The site modelled here poses a mixed chemical problem. Lysines (Lys3, Lys23) lie close to a glutamate (Glu42), aromatic rings (Tyr7, Phe8, Phe36, Phe93) sit among small polar residues (Asn5, Asn75, Ser76), and glycines (Gly37, Gly39) offer little beyond their backbone. A binder has to match charge, cover rings and satisfy backbone polar groups, all within one small patch.

The target is pyrimidine/purine nucleoside phosphorylase, an enzyme that uses phosphate to split nucleosides. The binder is a nanobody, and every replacement below falls in its third variable loop, CDR3. Structures and outcomes alike are computer predictions; nobody has measured them. Numbering runs sequentially along each chain, not by an antibody scheme.

Target sequence: MLKHNTYFDGRVQSVGFERNGLKATVGVIEPGEYHFGTGAAERMTVTSGQLKVKQAGGNDWVTYPQGTSFEVAANSGFDVQAVGGPAAYLCEFLG

Starting nanobody sequence: QVQLQESGGGLVQAGGSLRLSCTVSGRTTSKSGMGWFRQAAGKGREFVAAMNLRGGTTYHTDSVKGRFTISKDSAKNTMYLQMNSLKPEDTAVYYCAHEYWWSERFGEDHYSNWGQGTQVTVSS

The two are predicted to dock like this:
């Protein structure tokens, strides 16, 4: 069964699924800045648009265009911006 | 590591009230968040309510707004879920959860630590 998730009062939404034994979500994020906390480690792949990301403990924003990926450690988090338009992503849980 | 223990569950008639408690041990931070989830028999675990430990901002899923209230007592390291106007569909095992980095992503996969659960049964 697909699982619909709504975050940030609807400004971020995703659908959860499993593939090859791994949990994942496909999501869309509206323009804005958000903090995402992690339980399991996550790999984020930008599937449309771009994301600017600042990892927990870091000071630098890094831009991830379509087709690129970044990973966030378990029990951690990241700040994310969608600038200039919505962005879409694939989130894979690595734990 | 953060450890959580729920209490306060039980059997109650529809329209009644219960107050769940979650005692927190271990180190939390000013960036931590806490939440309540529930799991009905044969279903997945679903979000109920959450709060930011620093600022006290709270969120509730739509089906419980106006009936359930999440709160905390920092002196006792305890989080609560006050449940009023209970309905049979509220019957579930209720879990307390903790995340080290507060976010408004209230999916169970984003929380790091979980209690063992407490059963709430609402009779019709």
């Amino acid at each position: 069964m697909l699982k619909h998730n709504t975050y940030f009062d609807g400004r971020v939404q995703s659908v959860g699924f499993e593939r090859n034994g791994l949990k994942a979500t496909v999501g869309v994020i509206e323009p804005g800045e958000y903090h995402f906390g992690t339980g399991a480690a996550e790999r984020m792949t930008v599937t449309s648009g771009q994301l600017k990301v600042k990892q927990a403990g870091g000071n630098d924003w890094v831009t991830y265009p379509q087709g690129t990926s970044f990973e966030v450690a378990a029990n951690s988090g990241f700040d994310v911006q969608a600038v200039g338009g919505p962005a879409a992503y694939l989130c894979e849980f690595l734990g | 590591q953060v450890q959580l223990q729920e209490s306060g569950g039980g059997l109650v008639q529809a329209g009644g009230s219960l107050r769940l408690s979650c005692t927190v041990s271990g180190r939390t931070t000013s960036k931590s968040g806490m939440g309540w989830f529930r799991q009905a028999a044969g279903k997945g675990r679903e979000f109920v309510a959450a709060m930011n430990l620093r600022g006290g901002t709270t969120y509730h899923t739509d089906s419980v707004k106006g009936r359930f209230t999440i709160s905390k007592d920092s002196a006792k390291n305890t989080m609560y879920l006050q449940m009023n106007s209970l309905k049979p569909e509220d019957t579930a095992v209720y879990y307390c959860a903790h995340e080290y980095w507060w976010s408004e992503r209230f999916g169970e996969d984003h929380y790091s630590n979980w209690g063992q659960g407490t059963q709430v049964t609402v009779s019709s």

The starting design has no reliably predicted pose, so its contacts cannot be described. Each round replaces one or more residues in the best design so far.

Round 1: position 110

Residue 110 lies near the end of CDR3. Would the His110Tyr variant hurt the binder's grip on the target?

Prediction: No, it would improve it. The gain is plain, and Tyr110 is carried forward. What His110 did is unknown, for want of a reliable pose. In the new model, Tyr110 hydrogen-bonds to the target's Tyr7 and lies against Tyr7 and Phe93. A likely reason is that tyrosine brings a larger aromatic ring to an aromatic patch while keeping a polar group.

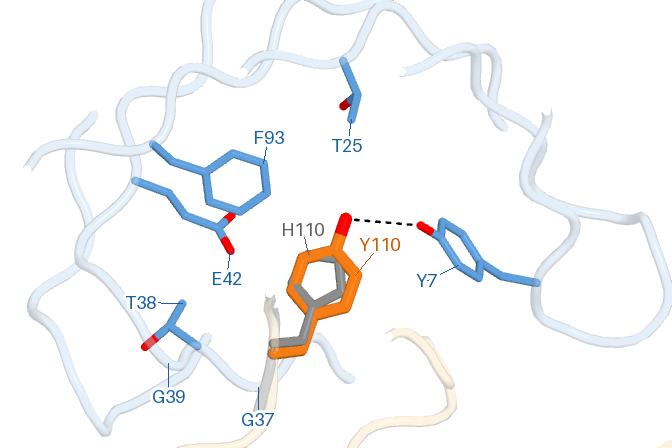
Close-up of His110Tyr with target residues including Tyr7, Glu42 and Phe93; the old side chain is gray, the new one orange and the target's residues blue. In every panel, a dashed line is a polar contact in that particular model; a bond that most other predictions lack is treated as absent in the text.

Round 2: positions 99 and 101

Both residues sit in the first part of CDR3. With Glu99Arg + Trp101Ser, is binding to the target tightened or loosened?

Prediction: Tightened, by the look of it, and by a large margin; both replacements are carried forward. Glu99 had no steady contact, whereas Arg99 hydrogen-bonds to the backbone of the target's Gly37. Trp101 covered Gly37, Ala56, Ser76 and Gly77; Ser101 touches only Ser76, but also hydrogen-bonds to its backbone. Elsewhere, the backbones of the binder's Arg45 and Gly107 gain hydrogen bonds to Lys3 and Tyr7, while Tyr110 loses its hydrogen bond to Tyr7 and Arg105 its contact with Phe8. Perhaps small and polar suits Ser76 better than a broad indole, but the two replacements came together and cannot be credited separately.

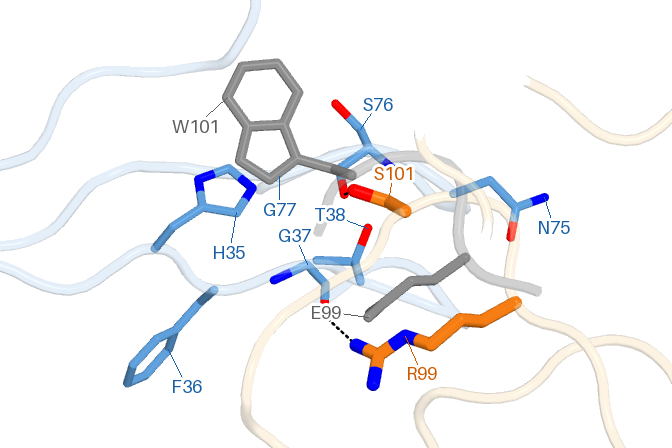
Close-up of Trp101Ser and Glu99Arg with target residues including Gly37, Ser76 and Gly77.

Round 3: positions 102, 108 and 109

Now three residues change, one mid-loop and two near its end. How does Trp102Lys + Glu108Trp + Asp109Met look for binding?

Prediction: Poor; binding deteriorates badly, and the best design so far stays as it was. There, Trp102 only grazes the target's His35 and Gly37, Glu108 forms a salt bridge with Lys3, and Asp109 forms one with Lys23 while resting on Phe93. The variant has no dependable pose, so its own contacts cannot be read. One plausible factor is that Trp108 gives up the negative charge opposite Lys3, though the three changes cannot be told apart.

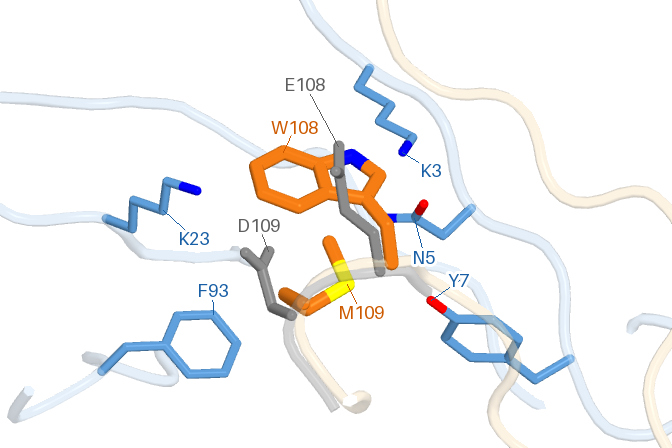
Close-up of Asp109Met and Glu108Trp, laid onto the earlier design's pose, with target residues including Lys3, Lys23 and Phe93.

Round 4: position 103

Ser103 is in the middle of CDR3. Would the Ser103Asp variant bind the target weaker than the best design so far, or stronger?

Prediction: Weaker, most likely, and by a lot; Ser103 stays. It touches the target's His35 and Phe36 and hydrogen-bonds to the backbone of Gly37. Asp103 keeps the Gly37 bond and the Phe36 contact but loses His35. Around it, Ser101 swaps its Ser76 contacts for a hydrogen bond to His35, and Arg45 loses its backbone bond to Lys3. The loop seems to have shifted, though these modest changes hardly account for so large a drop.

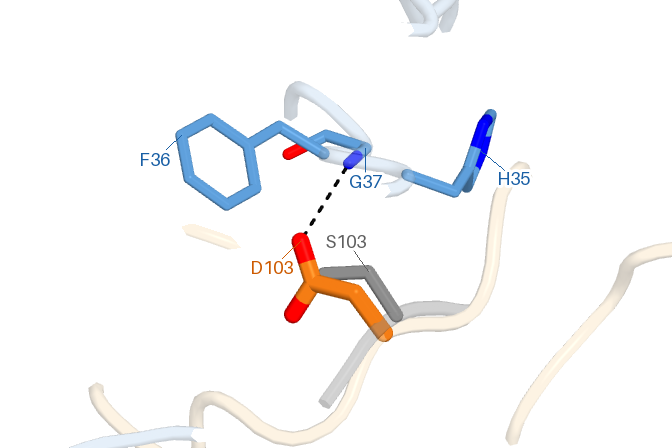
Close-up of Ser103Asp with target residues His35, Phe36 and Gly37.

Round 5: positions 101, 103 and 108

Two serines become asparagine and a glutamate becomes lysine. Would the Ser101Asn + Ser103Asn + Glu108Lys variant hurt the binder's grip on the target?

Prediction: Yes, it would weaken binding severely; none of the three is kept. The residues replaced held Ser76 (Ser101), His35, Phe36 and Gly37 (Ser103) and Lys3 (Glu108). No trustworthy pose remains to show what the new ones do. Lys108 would probably repel the target's Lys3, like charge facing like, but the shares of the three changes stay unknown.

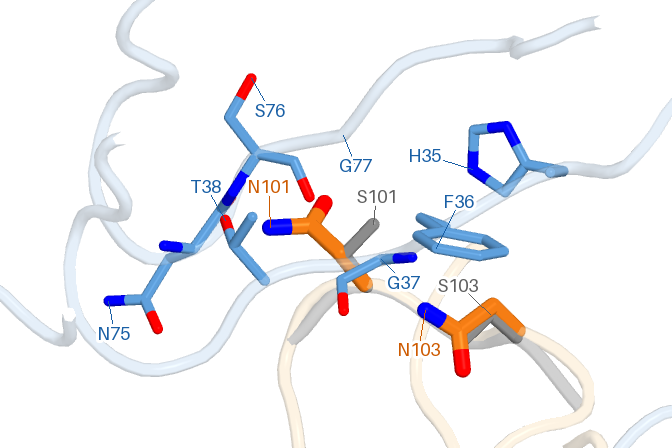
Close-up of Ser101Asn and Ser103Asn, laid onto the earlier design's pose, with target residues including His35, Gly37 and Ser76.

Round 6: position 107

Gly107 has no side chain; its backbone hydrogen-bonds to the target's Tyr7. With Gly107Asp, is binding to the target tightened or loosened?

Prediction: Loosened, by the look of it, and heavily, so Gly107 stays. The model no longer settles on a pose, and the Tyr7 bond can't be counted on. A negative charge should not be unwelcome with Lys3 nearby, so simple charge matching does not explain this result.

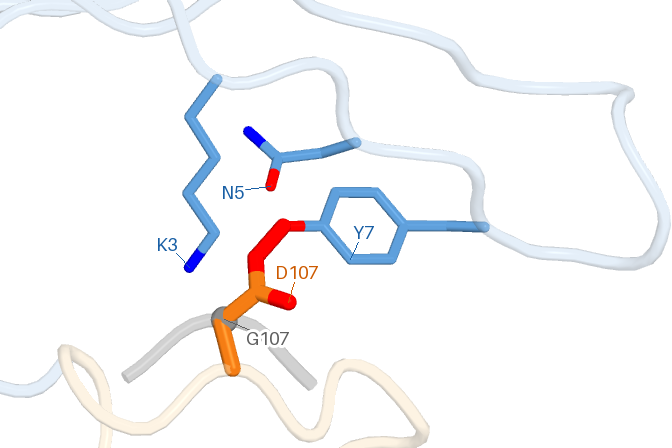
Close-up of Gly107Asp with target residues Lys3, Asn5 and Tyr7.

Round 7: position 102

Trp102 sits mid-loop and has only slight contact with the target's His35 and Gly37. How does Trp102Phe look for binding?

Prediction: Poor; binding deteriorates, plainly though not drastically, and Trp102 remains. Phe102 grazes His35 alone, while the neighbouring Ser101 gains a hydrogen bond to His35. Phenylalanine is smaller than tryptophan, which may explain the lost touch on Gly37, but contacts this faint say little about the outcome.

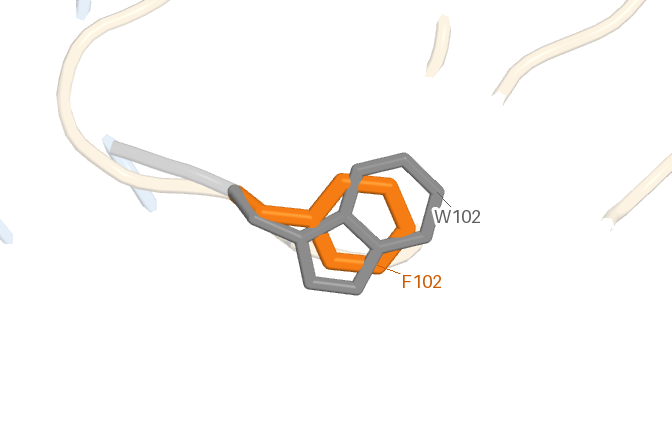
Close-up of Trp102Phe, with no target residue close enough to be drawn.

Round 8: position 110

Tyr110 now rests on the target's Phe93. Would the Tyr110Ile variant bind the target weaker than the best design so far, or stronger?

Prediction: Weaker, most likely, by a large margin; Tyr110 stays. Ile110 still lies against Phe93, and Asp109 adds a contact with Lys23, but Arg99 loses its hydrogen bond to the backbone of Gly37. Greasy contact alone is apparently not enough here: isoleucine lacks both tyrosine's ring and its polar group.

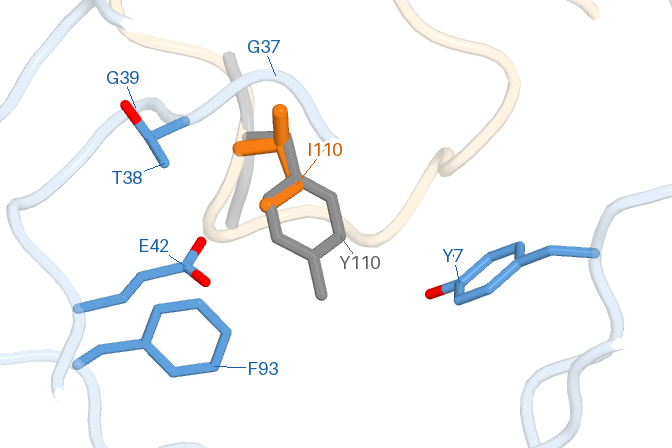
Close-up of Tyr110Ile with target residues including Tyr7, Gly37 and Phe93.

Round 9: position 105

Arg105 does several jobs: it covers the target's Tyr7 and Phe36, hydrogen-bonds to the backbone of Gly37 and forms a salt bridge with Glu42. Would the Arg105Trp variant hurt the binder's grip on the target?

Prediction: Yes, it would weaken binding greatly, and Arg105 is retained. The variant's pose is too uncertain to read. Tryptophan could in principle cover the rings, but it carries no positive charge to pair with Glu42, a likely part of the loss.

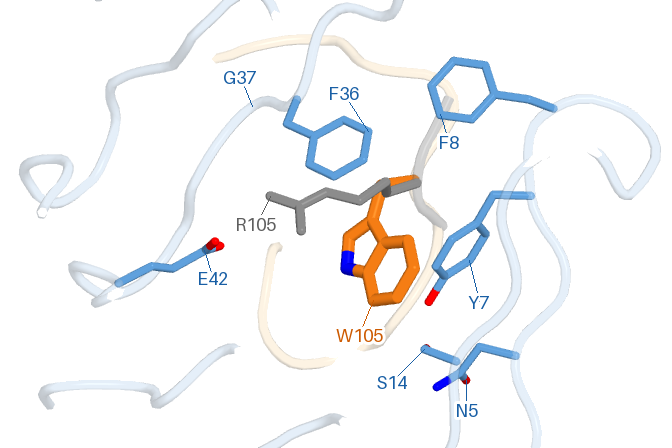
Close-up of Arg105Trp, laid onto the earlier design's pose, with target residues including Tyr7, Phe36, Gly37 and Glu42.

Round 10: position 103

Ser103 touches His35 and Phe36 and hydrogen-bonds to the backbone of Gly37. With Ser103Asn alone, is binding to the target tightened or loosened?

Prediction: Loosened, by the look of it, and by a lot; serine stays. Asparagine is also polar and uncharged, only larger, yet the model can no longer place the variant with confidence. The available contacts do not reveal why.

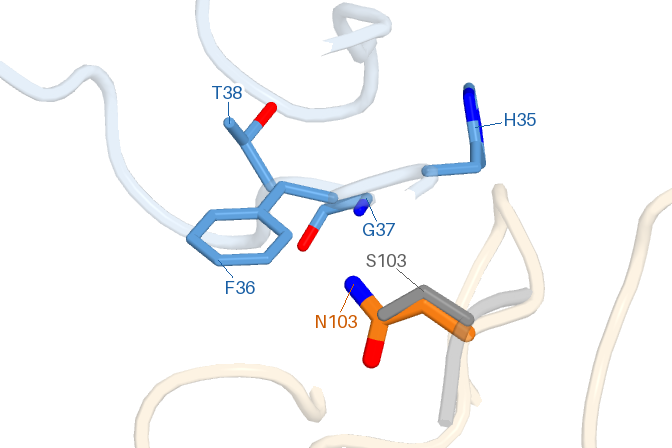
Close-up of Ser103Asn, laid onto the earlier design's pose, with target residues His35, Phe36, Gly37 and Thr38.

Round 11: position 103

The same serine can be exchanged for something long and positively charged. How does Ser103Arg look for binding?

Prediction: Poor; binding deteriorates sharply, and Ser103 is kept. Its contacts with His35, Phe36 and Gly37 have no readable counterpart, since the variant's pose is unreliable. Arginine's much greater length may be hard to fit where serine sat close to the target.

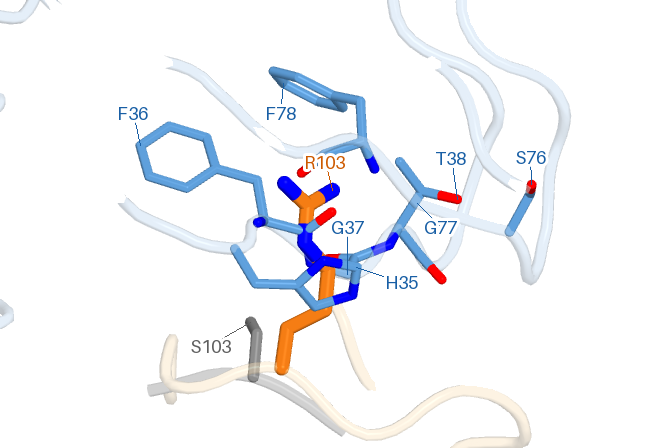
Close-up of Ser103Arg, laid onto the earlier design's pose, with target residues including His35, Phe36 and Gly37.

Round 12: positions 103 and 110

Here two contact residues change at once. Would the Ser103His + Tyr110Arg variant bind the target weaker than the best design so far, or stronger?

Prediction: Weaker, most likely, and markedly so; neither replacement is kept. Ser103 met His35, Phe36 and Gly37, and Tyr110 met Phe93, but the variant yields no firm pose. Arg110 would put a charge where an aromatic ring lay on Phe93, probably a poorer match. How much each change costs is unresolved.

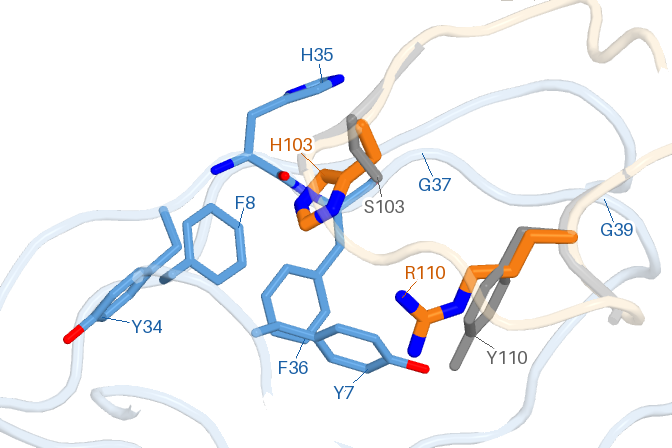
Close-up of Ser103His and Tyr110Arg, laid onto the earlier design's pose, with target residues including Tyr7, His35, Phe36 and Gly37.

Round 13: position 105

Lysine keeps arginine's positive charge. Would the Arg105Lys variant hurt the binder's grip on the target?

Prediction: Yes, it would weaken binding substantially; Arg105 stays. Its contacts with Tyr7 and Phe36, its bond to the Gly37 backbone and its salt bridge with Glu42 can no longer be traced in a reliable pose. Charge alone seems insufficient: lysine has fewer hydrogen-bonding groups than arginine, which may matter for a residue with so many partners.

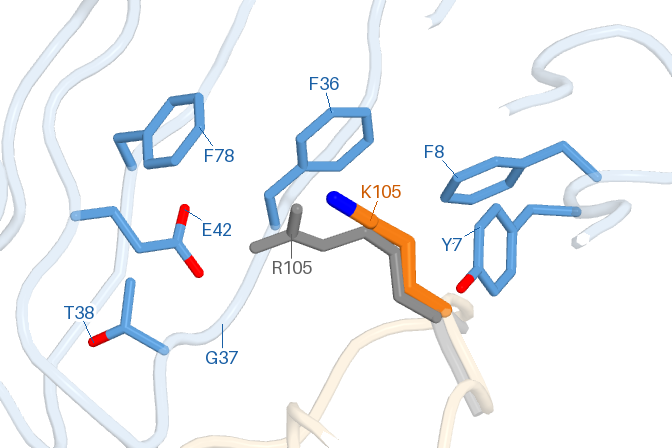
Close-up of Arg105Lys with target residues including Tyr7, Phe36, Gly37 and Glu42.

Round 14: position 99

Arg99 hydrogen-bonds to the backbone of the target's Gly37. With Arg99Tyr, is binding to the target tightened or loosened?

Prediction: Loosened, by the look of it, to a plain but not extreme degree, so Arg99 stays. Tyr99 finds no steady partner. Ser101 trades its Ser76 contacts for a hydrogen bond to His35, Ser103's bond moves from the Gly37 backbone to that of His35, and Arg105 gains contact with Phe8. The likeliest cost is the loss of polar bonds to Gly37, which the gains do not appear to repay.

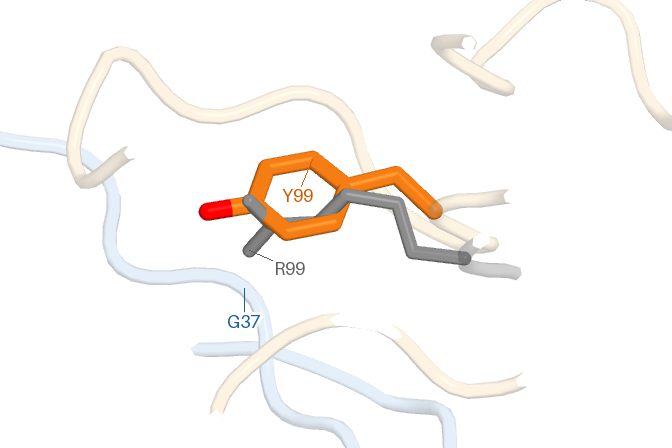
Close-up of Arg99Tyr with target residue Gly37.

Round 15: positions 104, 105 and 110

Glu104 rests on the target's Phe8, beside the busy Arg105. How does Glu104Trp + Arg105Tyr + Tyr110Ile look for binding?

Prediction: Poor; binding deteriorates heavily, and the best design so far is unchanged. With no dependable pose, the fate of the contacts with Phe8, Glu42 and Phe93 is unclear. Tyr105 lacks the positive charge that paired with Glu42, a probable contributor, though the trio cannot be untangled.

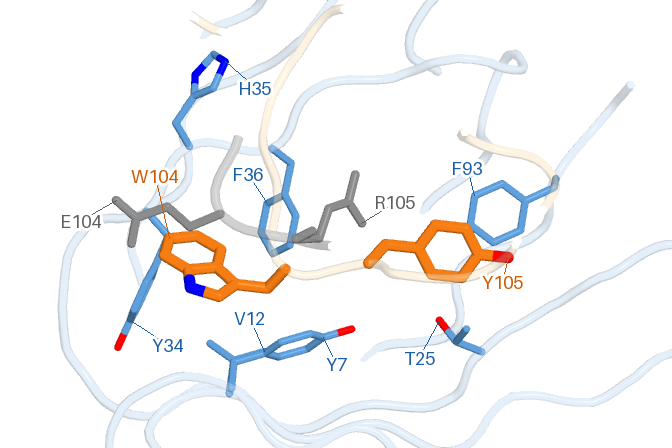
Close-up of Arg105Tyr and Glu104Trp with target residues including Tyr7, His35, Phe36 and Phe93.

Round 16: position 110

Tryptophan keeps an aromatic group near Phe93 but is bulkier than tyrosine. Would the Tyr110Trp variant bind the target weaker than the best design so far, or stronger?

Prediction: Weaker, most likely, and by a wide margin; Tyr110 stays. The pose loses its certainty, so the Phe93 contact cannot be confirmed. Aromaticity alone does not seem to suffice, and the extra bulk may be what the site tolerates poorly.

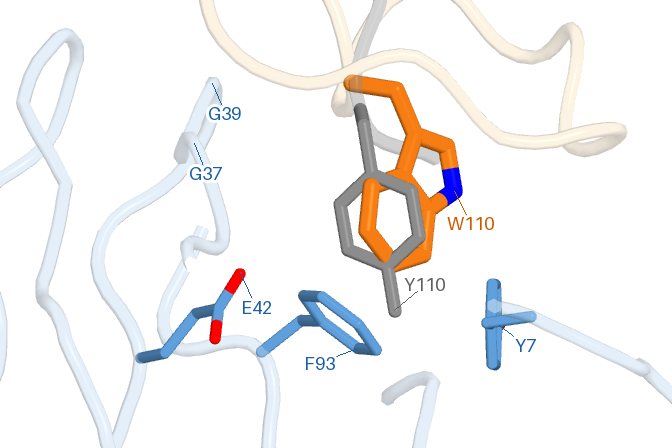
Close-up of Tyr110Trp with target residues including Tyr7, Gly37 and Phe93.

Round 17: positions 102, 103 and 107

Three replacements already seen singly are now combined. Would the Trp102Phe + Ser103Asp + Gly107Asp variant hurt the binder's grip on the target?

Prediction: No, it would improve it, by a large margin, and all three are carried forward. Phe102 still only skims His35. Asp103 keeps every contact Ser103 had, with His35, Phe36 and the Gly37 backbone. Asp107 replaces a lone backbone bond to Tyr7 with a salt bridge to Lys3 and both a hydrogen bond and close contact with Tyr7. Arg105 regains Phe8 and Ser101 bonds to His35, at the cost of Ser101's Ser76 contacts and Arg45's bond to Lys3. Opposite charges at Asp107 and Lys3 probably help, but each replacement alone was predicted to weaken binding, so the benefit belongs to the combination.

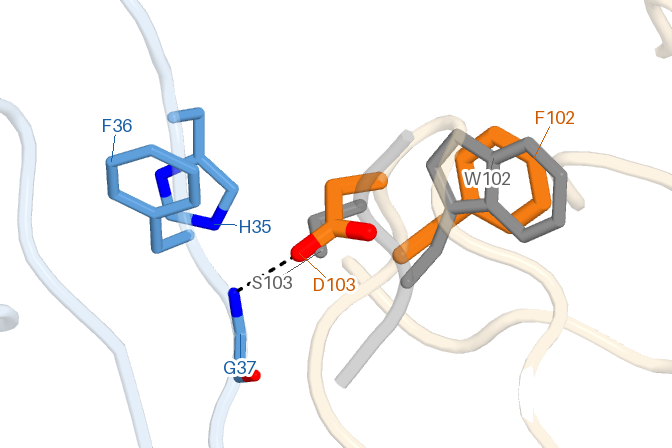
Close-up of Ser103Asp and Trp102Phe with target residues His35, Phe36 and Gly37.

Round 18: position 109

Asp109 touches the target's Lys23 and forms a salt bridge with it. With Asp109Ile, is binding to the target tightened or loosened?

Prediction: Tightened, by the look of it, by a plain margin; Ile109 is carried forward. It gives up the salt bridge but lies against both Lys23 and Phe93. Nonpolar contact with Phe93 plausibly repays the lost charge pairing.

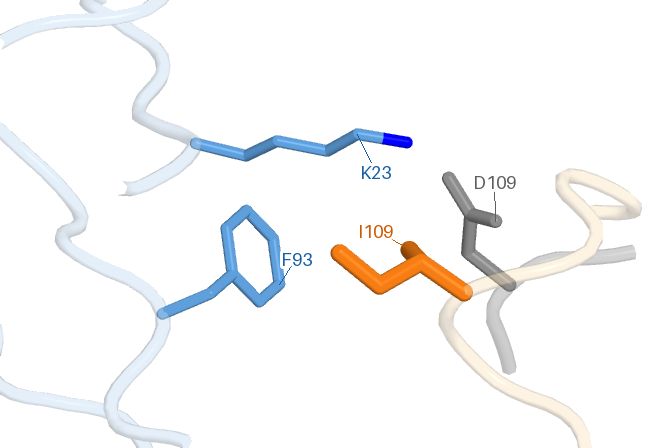
Close-up of Asp109Ile with target residues Lys23 and Phe93.

Round 19: position 107

Asparagine is close to aspartate in size but has no charge. How does Asp107Asn look for binding?

Prediction: Unremarkable, with binding about unchanged, so Asp107 stays. Asn107 loses the salt bridge with Lys3, keeps a hydrogen bond to Tyr7 and gains one to Asn5. The new polar bond may offset the missing charge pair.

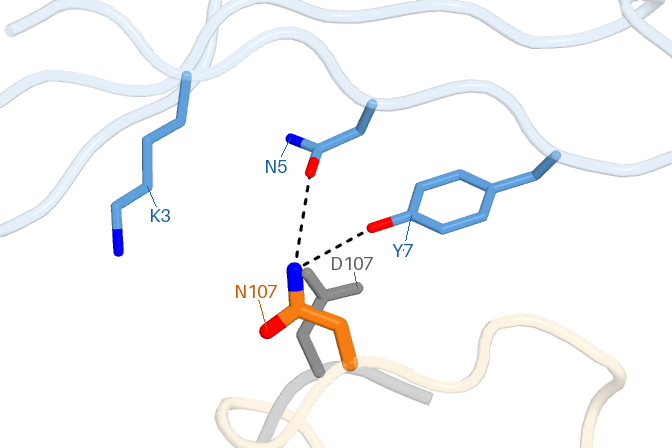
Close-up of Asp107Asn with target residues Lys3, Asn5 and Tyr7.

The final design

The best design overall is the one from round 18, predicted to bind far better than the start and with a confidently modelled interface.

Final nanobody sequence: QVQLQESGGGLVQAGGSLRLSCTVSGRTTSKSGMGWFRQAAGKGREFVAAMNLRGGTTYHTDSVKGRFTISKDSAKNTMYLQMNSLKPEDTAVYYCAHRYSFDERFDEIYYSNWGQGTQVTVSS

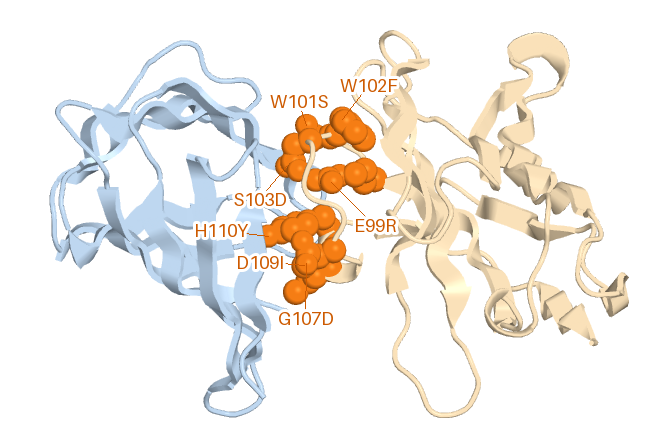
The whole final complex, with the target pale blue, the binder pale orange, and the side chains that differ from the start shown as orange spheres.

What this target wants from a binder

The predictions favor a CDR3 that mixes polar reach with well-placed rings and nonpolar cover. Arginine at 105 is the firmest lesson: it covers Tyr7, Phe8 and Phe36 and bonds to the Gly37 backbone, and tryptophan and lysine each fare far worse. Its salt bridge with Glu42 is absent from the final contacts, so that pairing may not be essential.

Position 110 favors tyrosine against Phe93; isoleucine and tryptophan both lose heavily. At 99, arginine serves the Gly37 backbone better than tyrosine does. Position 109 can favor isoleucine, which reaches Lys23 and Phe93, though this was seen only once Asp107 was in place.

Positions 103 and 107 depend on their surroundings. Aspartate at either looks poor alone but good when both arrive with Phe102. At 107, asparagine does about as well in that setting, so a polar side chain near Lys3, Asn5 and Tyr7 matters more than its charge. Ser101, bonded to His35, and Tyr100 and Ser112, both meeting Asn75, complete the modelled interface.

What to avoid, on these predictions, is trading Arg105 for charge or bulk alone, enlarging or shrinking Tyr110, or placing asparagine or arginine at 103. It is also unwise to assume that a replacement that fails alone will fail in company.